# Mutating a minibinder against a Pseudomonas TnsD family protein

The target was a TnsD family Tn7-like transposition protein from Pseudomonas, or possibly one domain of it. Its binding site spanned helices and loops, mixing many arginines and lysines with aromatic and aliphatic side chains.

Target sequence: MKCHEKPGYQLLYRHDREWLADYVSAHPFIRLRPELVDWDARDLALAQDLLVARDQILSTQSKPQKITRAALCRKIAHSYDFLRRPHKFPMSILLMKDMLESEHDYQIRKIYWAVRHYLPPEKSAVSVVYRLAGIRVPHVTMNEVLHILSTA

Starting binder, 91 residues: SEDEDYIDYEGAKDEPMSKEMLEKVVKAVEEGDAEKLKELVEEFDEIIEEKGLFGKENINQLFLLIDVLEALEESEDDLDDVLDELIEENK

Predicted starting complex, target first:
Amino acid sequence: MKCHEKPGYQLLYRHDREWLADYVSAHPFIRLRPELVDWDARDLALAQDLLVARDQILSTQSKPQKITRAALCRKIAHSYDFLRRPHKFPMSILLMKDMLESEHDYQIRKIYWAVRHYLPPEKSAVSVVYRLAGIRVPHVTMNEVLHILSTA
Amino acid sequence: SEDEDYIDYEGAKDEPMSKEMLEKVVKAVEEGDAEKLKELVEEFDEIIEEKGLFGKENINQLFLLIDVLEALEESEDDLDDVLDELIEENK
Repeated sequence: MKCHEKPGYQLLYRHDREWLADYVSAHPFIRLRPELVDWDARDLALAQDLLVARDQILSTQSKPQKITRAALCRKIAHSYDFLRRPHKFPMSILLMKDMLESEHDYQIRKIYWAVRHYLPPEKSAVSVVYRLAGIRVPHVTMNEVLHILSTA
Repeated sequence: SEDEDYIDYEGAKDEPMSKEMLEKVVKAVEEGDAEKLKELVEEFDEIIEEKGLFGKENINQLFLLIDVLEALEESEDDLDDVLDELIEENK
């Protein structure tokens, strides 16, 4: 197995596992440090931190930021382990996958923010709402925008 | 575990992204060169690991750089905002 050769955010990290496996099998006591890192506990802590990070992003009063992997990880103190060794964090991977926003859902949040912030008339043109929300390529339909205007 | 990649975040150091690297990032974004930006992400991640720069500021900069790359690749509305945040953090 080799060290990683992938781009930074998709780092794959490998050691010569065949040698290590043979050595460990021949020397049962070599696992002198099996208890130094409790990865199940780290996974649980990361999952809890992800929930807090999501709530922080969603609770901001300023212009919404998209919920991306990097945005979540920037709010977590030890997220570099997650970047480098995602396989050690199976609970957090599944949780994060459910948290990530599509462009559509992100734009919905931007429209709600813009409507609350600028208070456009209910009869506003959809194009005005897109502009207020900073939307250049719409993933939210005209009907969805009109609904938000009527209910906001 | 037996994880040889354990990272000690306590006492970890930070070092600002070099002006040269930041200039390359800005140029790659201006040119729409996502492949060059991927190389810069990988280069910065490698610098962090080799120099042990696991302080919160360096890790934050790495994730900001990854956000810039993803925004460029997806032509997201927020590209300029994320790039400006990265520039501001390196002052």

All structures and binding outcomes here were computational estimates, and none was measured.

## D77S

With D77S, predicted binding appeared enhanced. The binder's loop residue Asp77 had formed a salt bridge with target Lys110 and contacted Ile135 and Arg136, but sat near the target's negatively charged Glu103. Serine instead hydrogen bonded to both Glu103 and Lys110. A small, neutral hydroxyl plausibly suited a spot between opposite charges. This variant became the baseline.

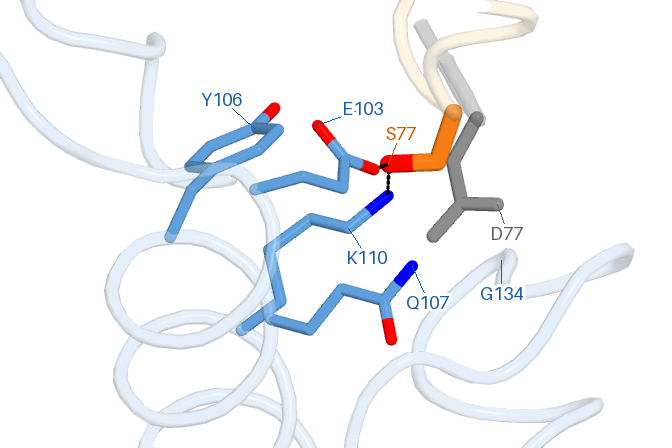
D77S near target Glu103 and Lys110, with the old side chain gray, the new one orange and target residues blue. Each close-up shows one of several predicted models, with close polar atoms joined by dashes; a bond that most other predictions lack is treated as absent in the text.

## D8Y+Y9W+E49D

The computed verdict on D8Y+Y9W+E49D was much weaker binding. In the baseline, binder Tyr9 lay against target His78 and Tyr80, binder Glu49 paired with target Arg84, and binder Asp8 had no stable partner. The variant could not be placed reliably on the target, so its contacts offered no explanation. It was dropped.

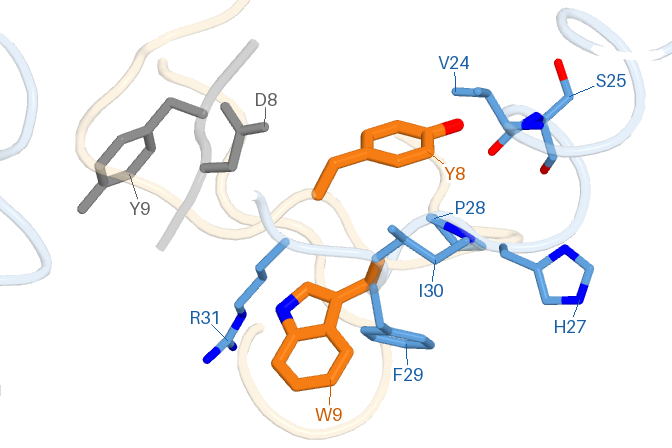
Y9W and D8Y overlaid on the baseline pose, with target Val24, Phe29 and Arg31.

## S77T

The S77T variant was predicted to underperform the baseline. Threonine kept none of serine's hydrogen bonds to target Glu103 and Lys110. The binder shifted, and its neighboring Glu76 and Asp78 let go of target Lys66 and Tyr106, respectively. The extra methyl group may have fitted poorly in this loop, and serine stayed.

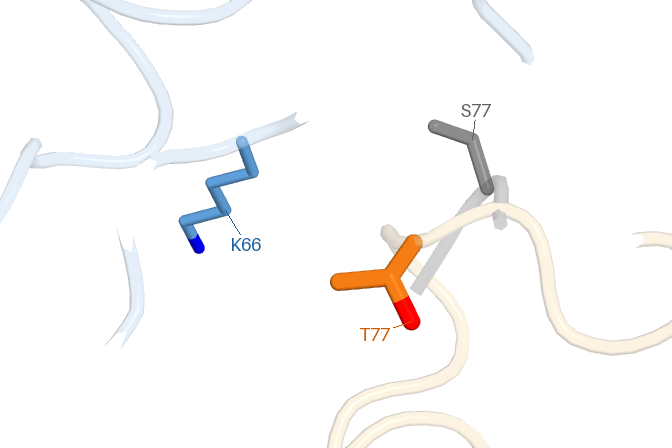
S77T with target Lys66.

## D3E+K38E

In the presence of D3E+K38E, modelled binding appeared stronger. Binder Asp3 had only grazed target Arg33, and neither new glutamate made a lasting contact. The pose moved, however, letting binder Tyr9 gain packing and another hydrogen bond with target Asp81. The benefit seemed indirect and could not be assigned to either mutation. Both were carried forward.

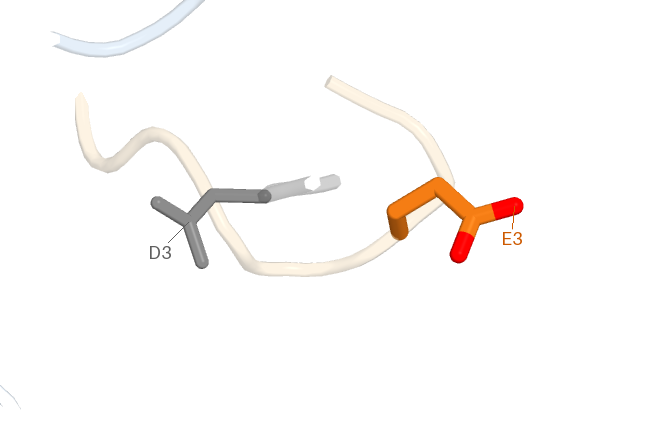
D3E, with no target residue near enough to show.

## L69K

For L69K, the predicted verdict was far worse binding. Neither side chain at this position in the binder's third helix engaged the target, yet the pose changed and salt bridges from binder Asp45 and Asp67 to target Arg84 and Arg74 broke. Replacing a hydrophobic residue with a charge may have disturbed the binder's own packing. Leucine was retained.

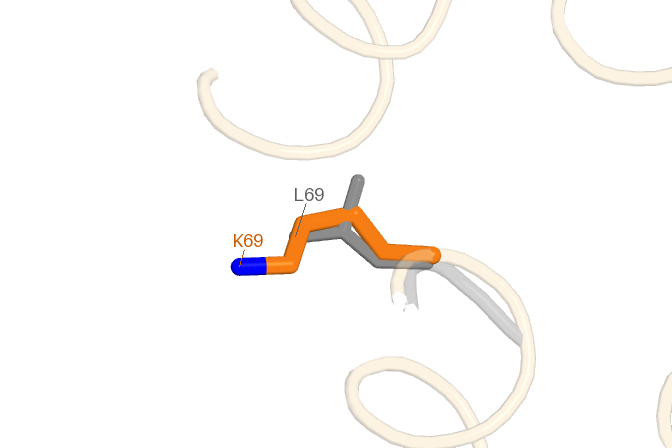
L69K, with no target residue within drawing range.

## E3R+S77Q+E85D

The E3R+S77Q+E85D variant fell far below the baseline in predicted binding. The binder's longer Gln77 lost serine's hydrogen bonds and only brushed target Lys66 and Glu103. Its shorter Asp85 gave up a salt bridge to target Arg74, while position 3 remained unengaged. Either loss could have contributed, and the baseline stood.

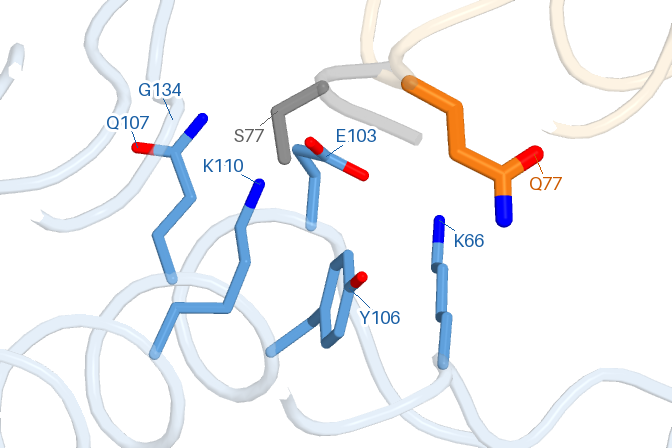
S77Q among target Lys66, Glu103 and Lys110.

## Y9M+E76L

With Y9M+E76L, computed binding appeared diminished. Binder Met9 still touched target Tyr80 but lacked tyrosine's contact with His78 and its hydrogen bonds to Asp81. Binder Leu76 rested against target Glu103, removing a repulsion but also the salt bridge to target Lys66. The lost polar contacts may have explained the decline. Neither mutation was kept.

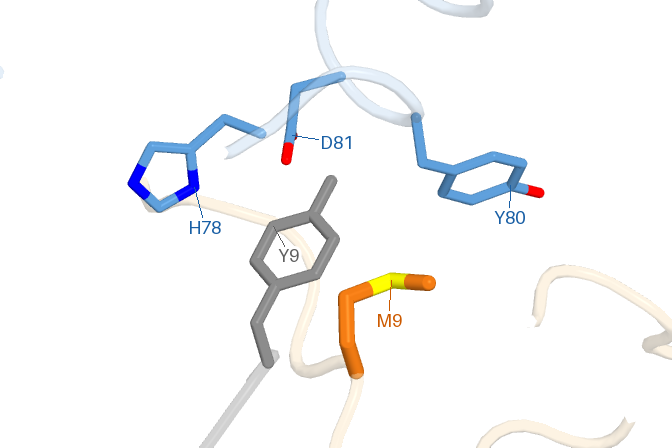
Y9M beside target His78, Tyr80 and Asp81.

## L64Y+S75N+E76R

The modelled verdict on L64Y+S75N+E76R was greatly improved binding. Binder Tyr64 lay against target Arg74 as leucine had, but an aromatic ring can also attract arginine's flat, charged head. Binder Asn75 skimmed target Val137. Binder Arg76 no longer paired with target Lys66, though it stayed against it despite their like charges.

In the shifted pose, binder Glu49 gained packing with target Tyr80, and binder Lys56 hydrogen bonded to the backbone of target Arg74, while binder Asp45 and Glu85 lost salt bridges. These mixed changes singled out no one cause. All three mutations entered the baseline.

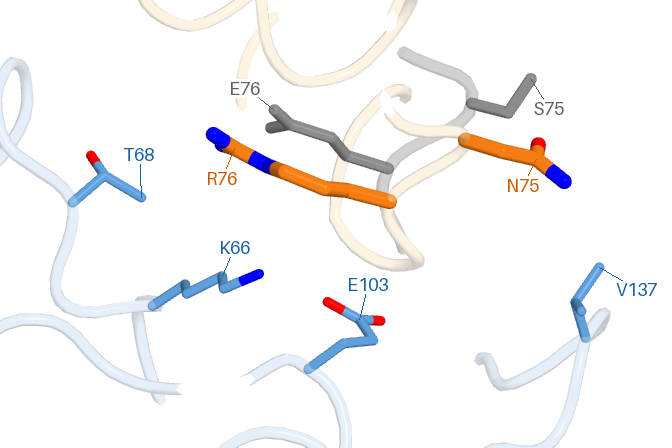
E76R and S75N near target Lys66, Glu103 and Val137.

## D5E+S77D

The D5E+S77D variant paralleled the baseline in predicted binding. Binder Glu5 formed a salt bridge with target Arg85, which aspartate had hardly reached. Binder Asp77 regained its bridge to target Lys110, along with its unfavorable closeness to Glu103. Either the two mutations offset each other or serine's advantage depended on its surroundings. The baseline was unchanged.

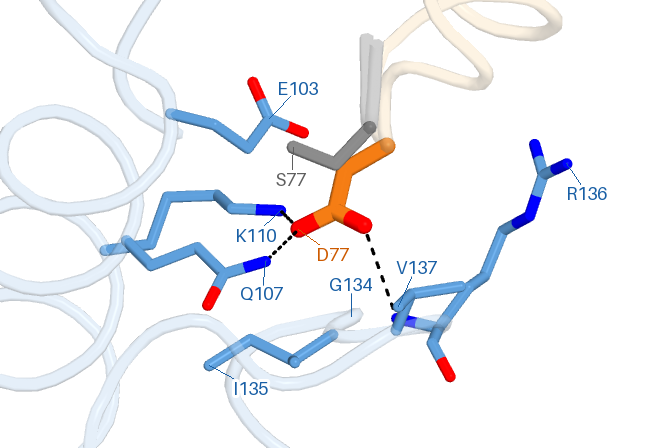
S77D with target Glu103, Lys110 and Arg136.

## D5P+E35I

In the presence of D5P+E35I, predicted binding appeared unaffected. Binder Pro5 made a backbone hydrogen bond to target Arg85 in place of a glancing contact, and binder position 35 stayed outside the interface. Elsewhere, binder Tyr6 met target Pro34 while binder Glu49 lost its packing against target Tyr80. The pair was not adopted.

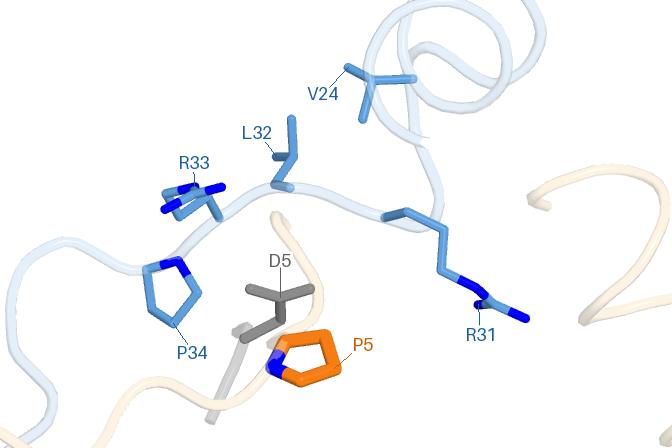
D5P near target Arg31, Arg33 and Pro34.

## E39D

For E39D, the computed verdict was steady binding. Neither acid at this position in the binder's second helix held a target contact, so shortening the side chain while preserving its charge presumably mattered little. Glutamate remained.

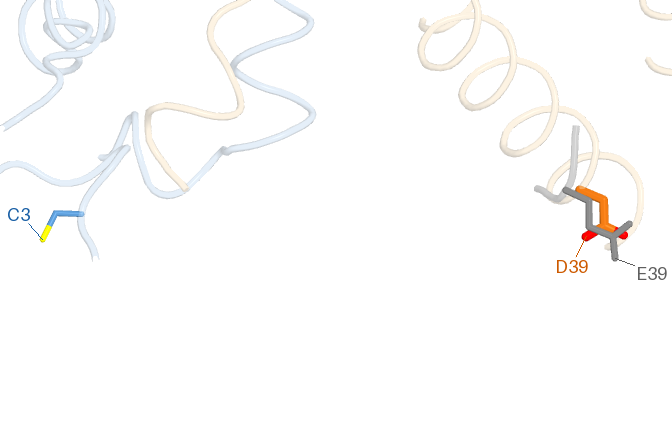
E39D with target Cys3.

## E2R+E46F+L69F

The E2R+E46F+L69F variant roughly matched the baseline in modelled binding and was set aside. Binder Glu2 had lightly touched target Leu36 and Trp39, and none of the new residues found a stable partner. Binder Glu49 also lost hold of target Tyr80. Tolerance of phenylalanine at binder position 69, unlike lysine, fitted a need for hydrophobic character there.

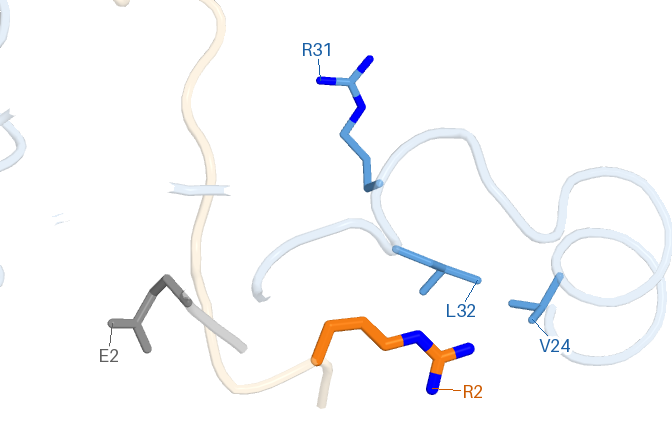
E2R near target Val24, Arg31 and Leu32.

## E39A+E85D

With E39A+E85D, expected binding appeared essentially unchanged. Binder position 39 again contacted nothing. Binder Glu85 only grazed target Gln65 and Arg74 in this baseline, having already lost its salt bridge, so there was probably little left for aspartate to forfeit. Neither mutation was retained.

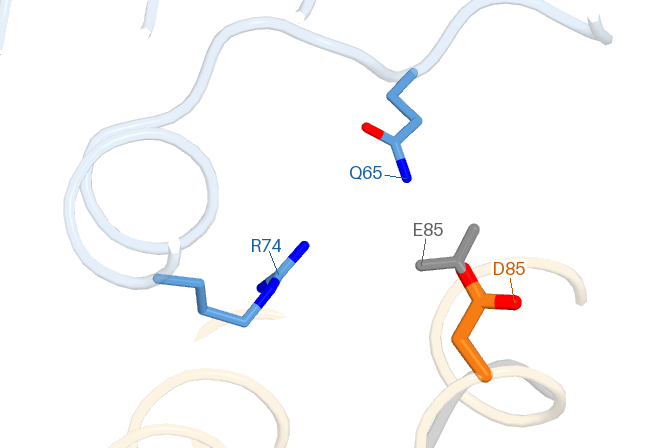
E85D beside target Gln65 and Arg74.

## Y6L+Y64K+I66M

The predicted verdict on Y6L+Y64K+I66M was sharply worsened binding. Binder Lys64 put a positive charge beside target Arg74 where the ring had rested, and binder Lys56 and Asn60 lost their contacts with that arginine. Binder Leu6 kept target Val37 and added Trp39 and Arg42, while binder Met66 kept target Leu83 but lost the target's own Tyr9. Repulsion at Arg74 was a plausible cause, though never isolated. The variant was discarded.

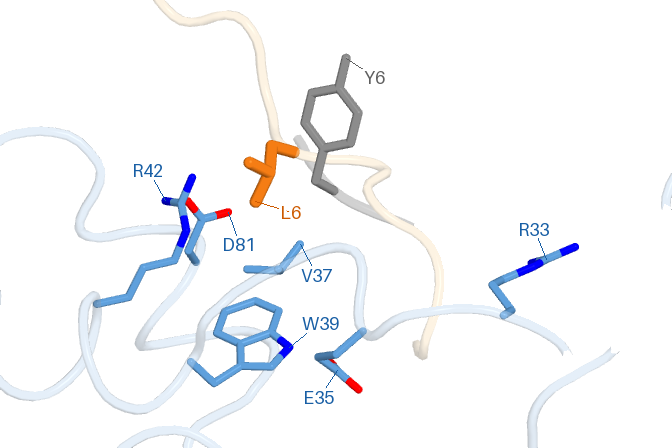
Y6L among target Val37, Trp39 and Arg42.

## D5E+V41Y+E49F

The D5E+V41Y+E49F variant ran level with the baseline in computed binding. Binder Phe49 leaned on target Arg84, giving up glutamate's salt bridges to Arg17 and Arg84 and its contacts with Tyr80. Binder Asp45 picked up the Arg84 bridge, perhaps compensating. Binder Glu5 made a backbone hydrogen bond to target Arg85, and binder Tyr41 just reached target Leu83. The baseline stayed.

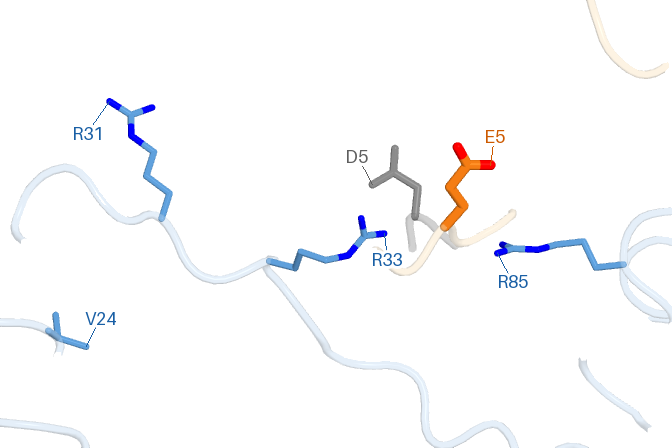
D5E near target Arg31, Arg33 and Arg85.

## E38N+E49I+D67F

In the presence of E38N+E49I+D67F, modelled binding appeared greatly diminished. Binder Phe67 sat against target Thr68 and Ala70 but could not replace aspartate's hydrogen bond to Thr68 or its salt bridge to Arg74. Binder Ile49 lost both of glutamate's bridges, and position 38 remained without a partner. Since losing Glu49 had been tolerated in the previous variant, D67F was the likelier cause, although untested alone. None was kept.

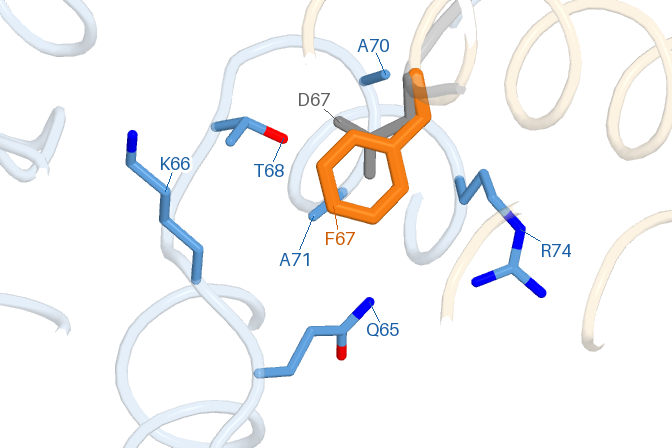
D67F beside target Thr68, Ala70 and Arg74.

## E4A+Y9Q+E39Q

The E4A+Y9Q+E39Q variant was predicted to bind about as well as the baseline, which it did not replace. Binder Gln9 lost tyrosine's bonds to target Asp81 but stayed against His78 and hydrogen bonded to the target backbone at Ala77, Ser79 and Tyr80. Its amide may have supplied what methionine could not. Binder Ala4 shed a faint contact with target Arg85, and binder Gln39 made none.

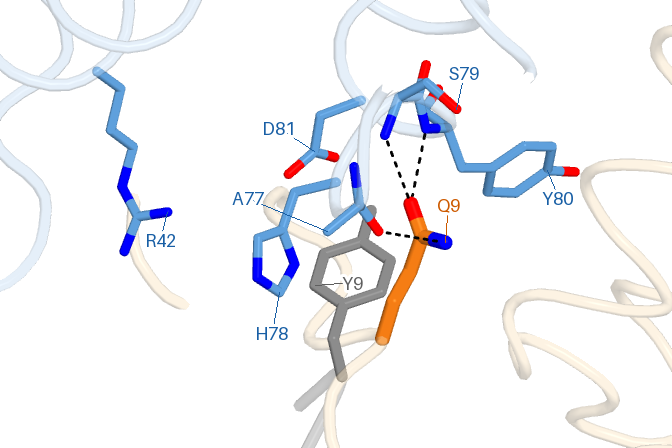
Y9Q with target Ala77, His78, Ser79 and Tyr80.

## The final design and what the predictions favored

The best design carried D3E+K38E+L64Y+S75N+E76R+D77S. It was predicted to bind far better than the start, with a confidently modelled interface.

Final sequence: SEEEDYIDYEGAKDEPMSKEMLEKVVKAVEEGDAEKLEELVEEFDEIIEEKGLFGKENINQLFYLIDVLEALEENRSDLDDVLDELIEENK

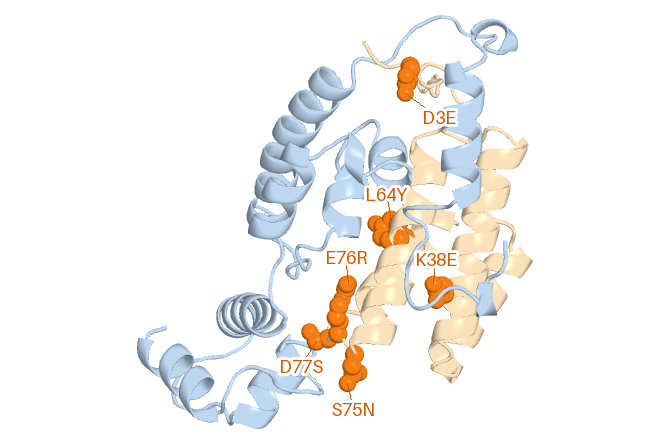
The final complex, with the target pale blue, the binder pale orange and mutated side chains as orange spheres.

The predicted interface centered on target Arg74 and Tyr80. Around Arg74, the models favored an acid at binder position 67 and an uncharged packing residue at 64, with tyrosine in the best design. Binder Phe63 spanned target Ala70, Arg74 and Leu83, while binder Ile7, Phe54, Ile59 and Leu62 surrounded target Tyr80. These five hydrophobic residues were never mutated, so their importance rested on the structures alone.

At the edges, the predictions favored serine at binder position 77, between target Glu103 and Lys110, and a hydrogen-bonding residue such as tyrosine or glutamine at binder position 9. Binder Glu49 paired with target Arg17 and Arg84 but appeared replaceable in at least one setting, and binder positions 5 and 39 tolerated several side chains.

The clearest things to avoid in the binder were lysine at 69 and threonine at 77, each predicted to weaken binding on its own. Combined mutations also argued, less directly, against glutamine at 77, a positive charge at 64 and removing the acid at 67.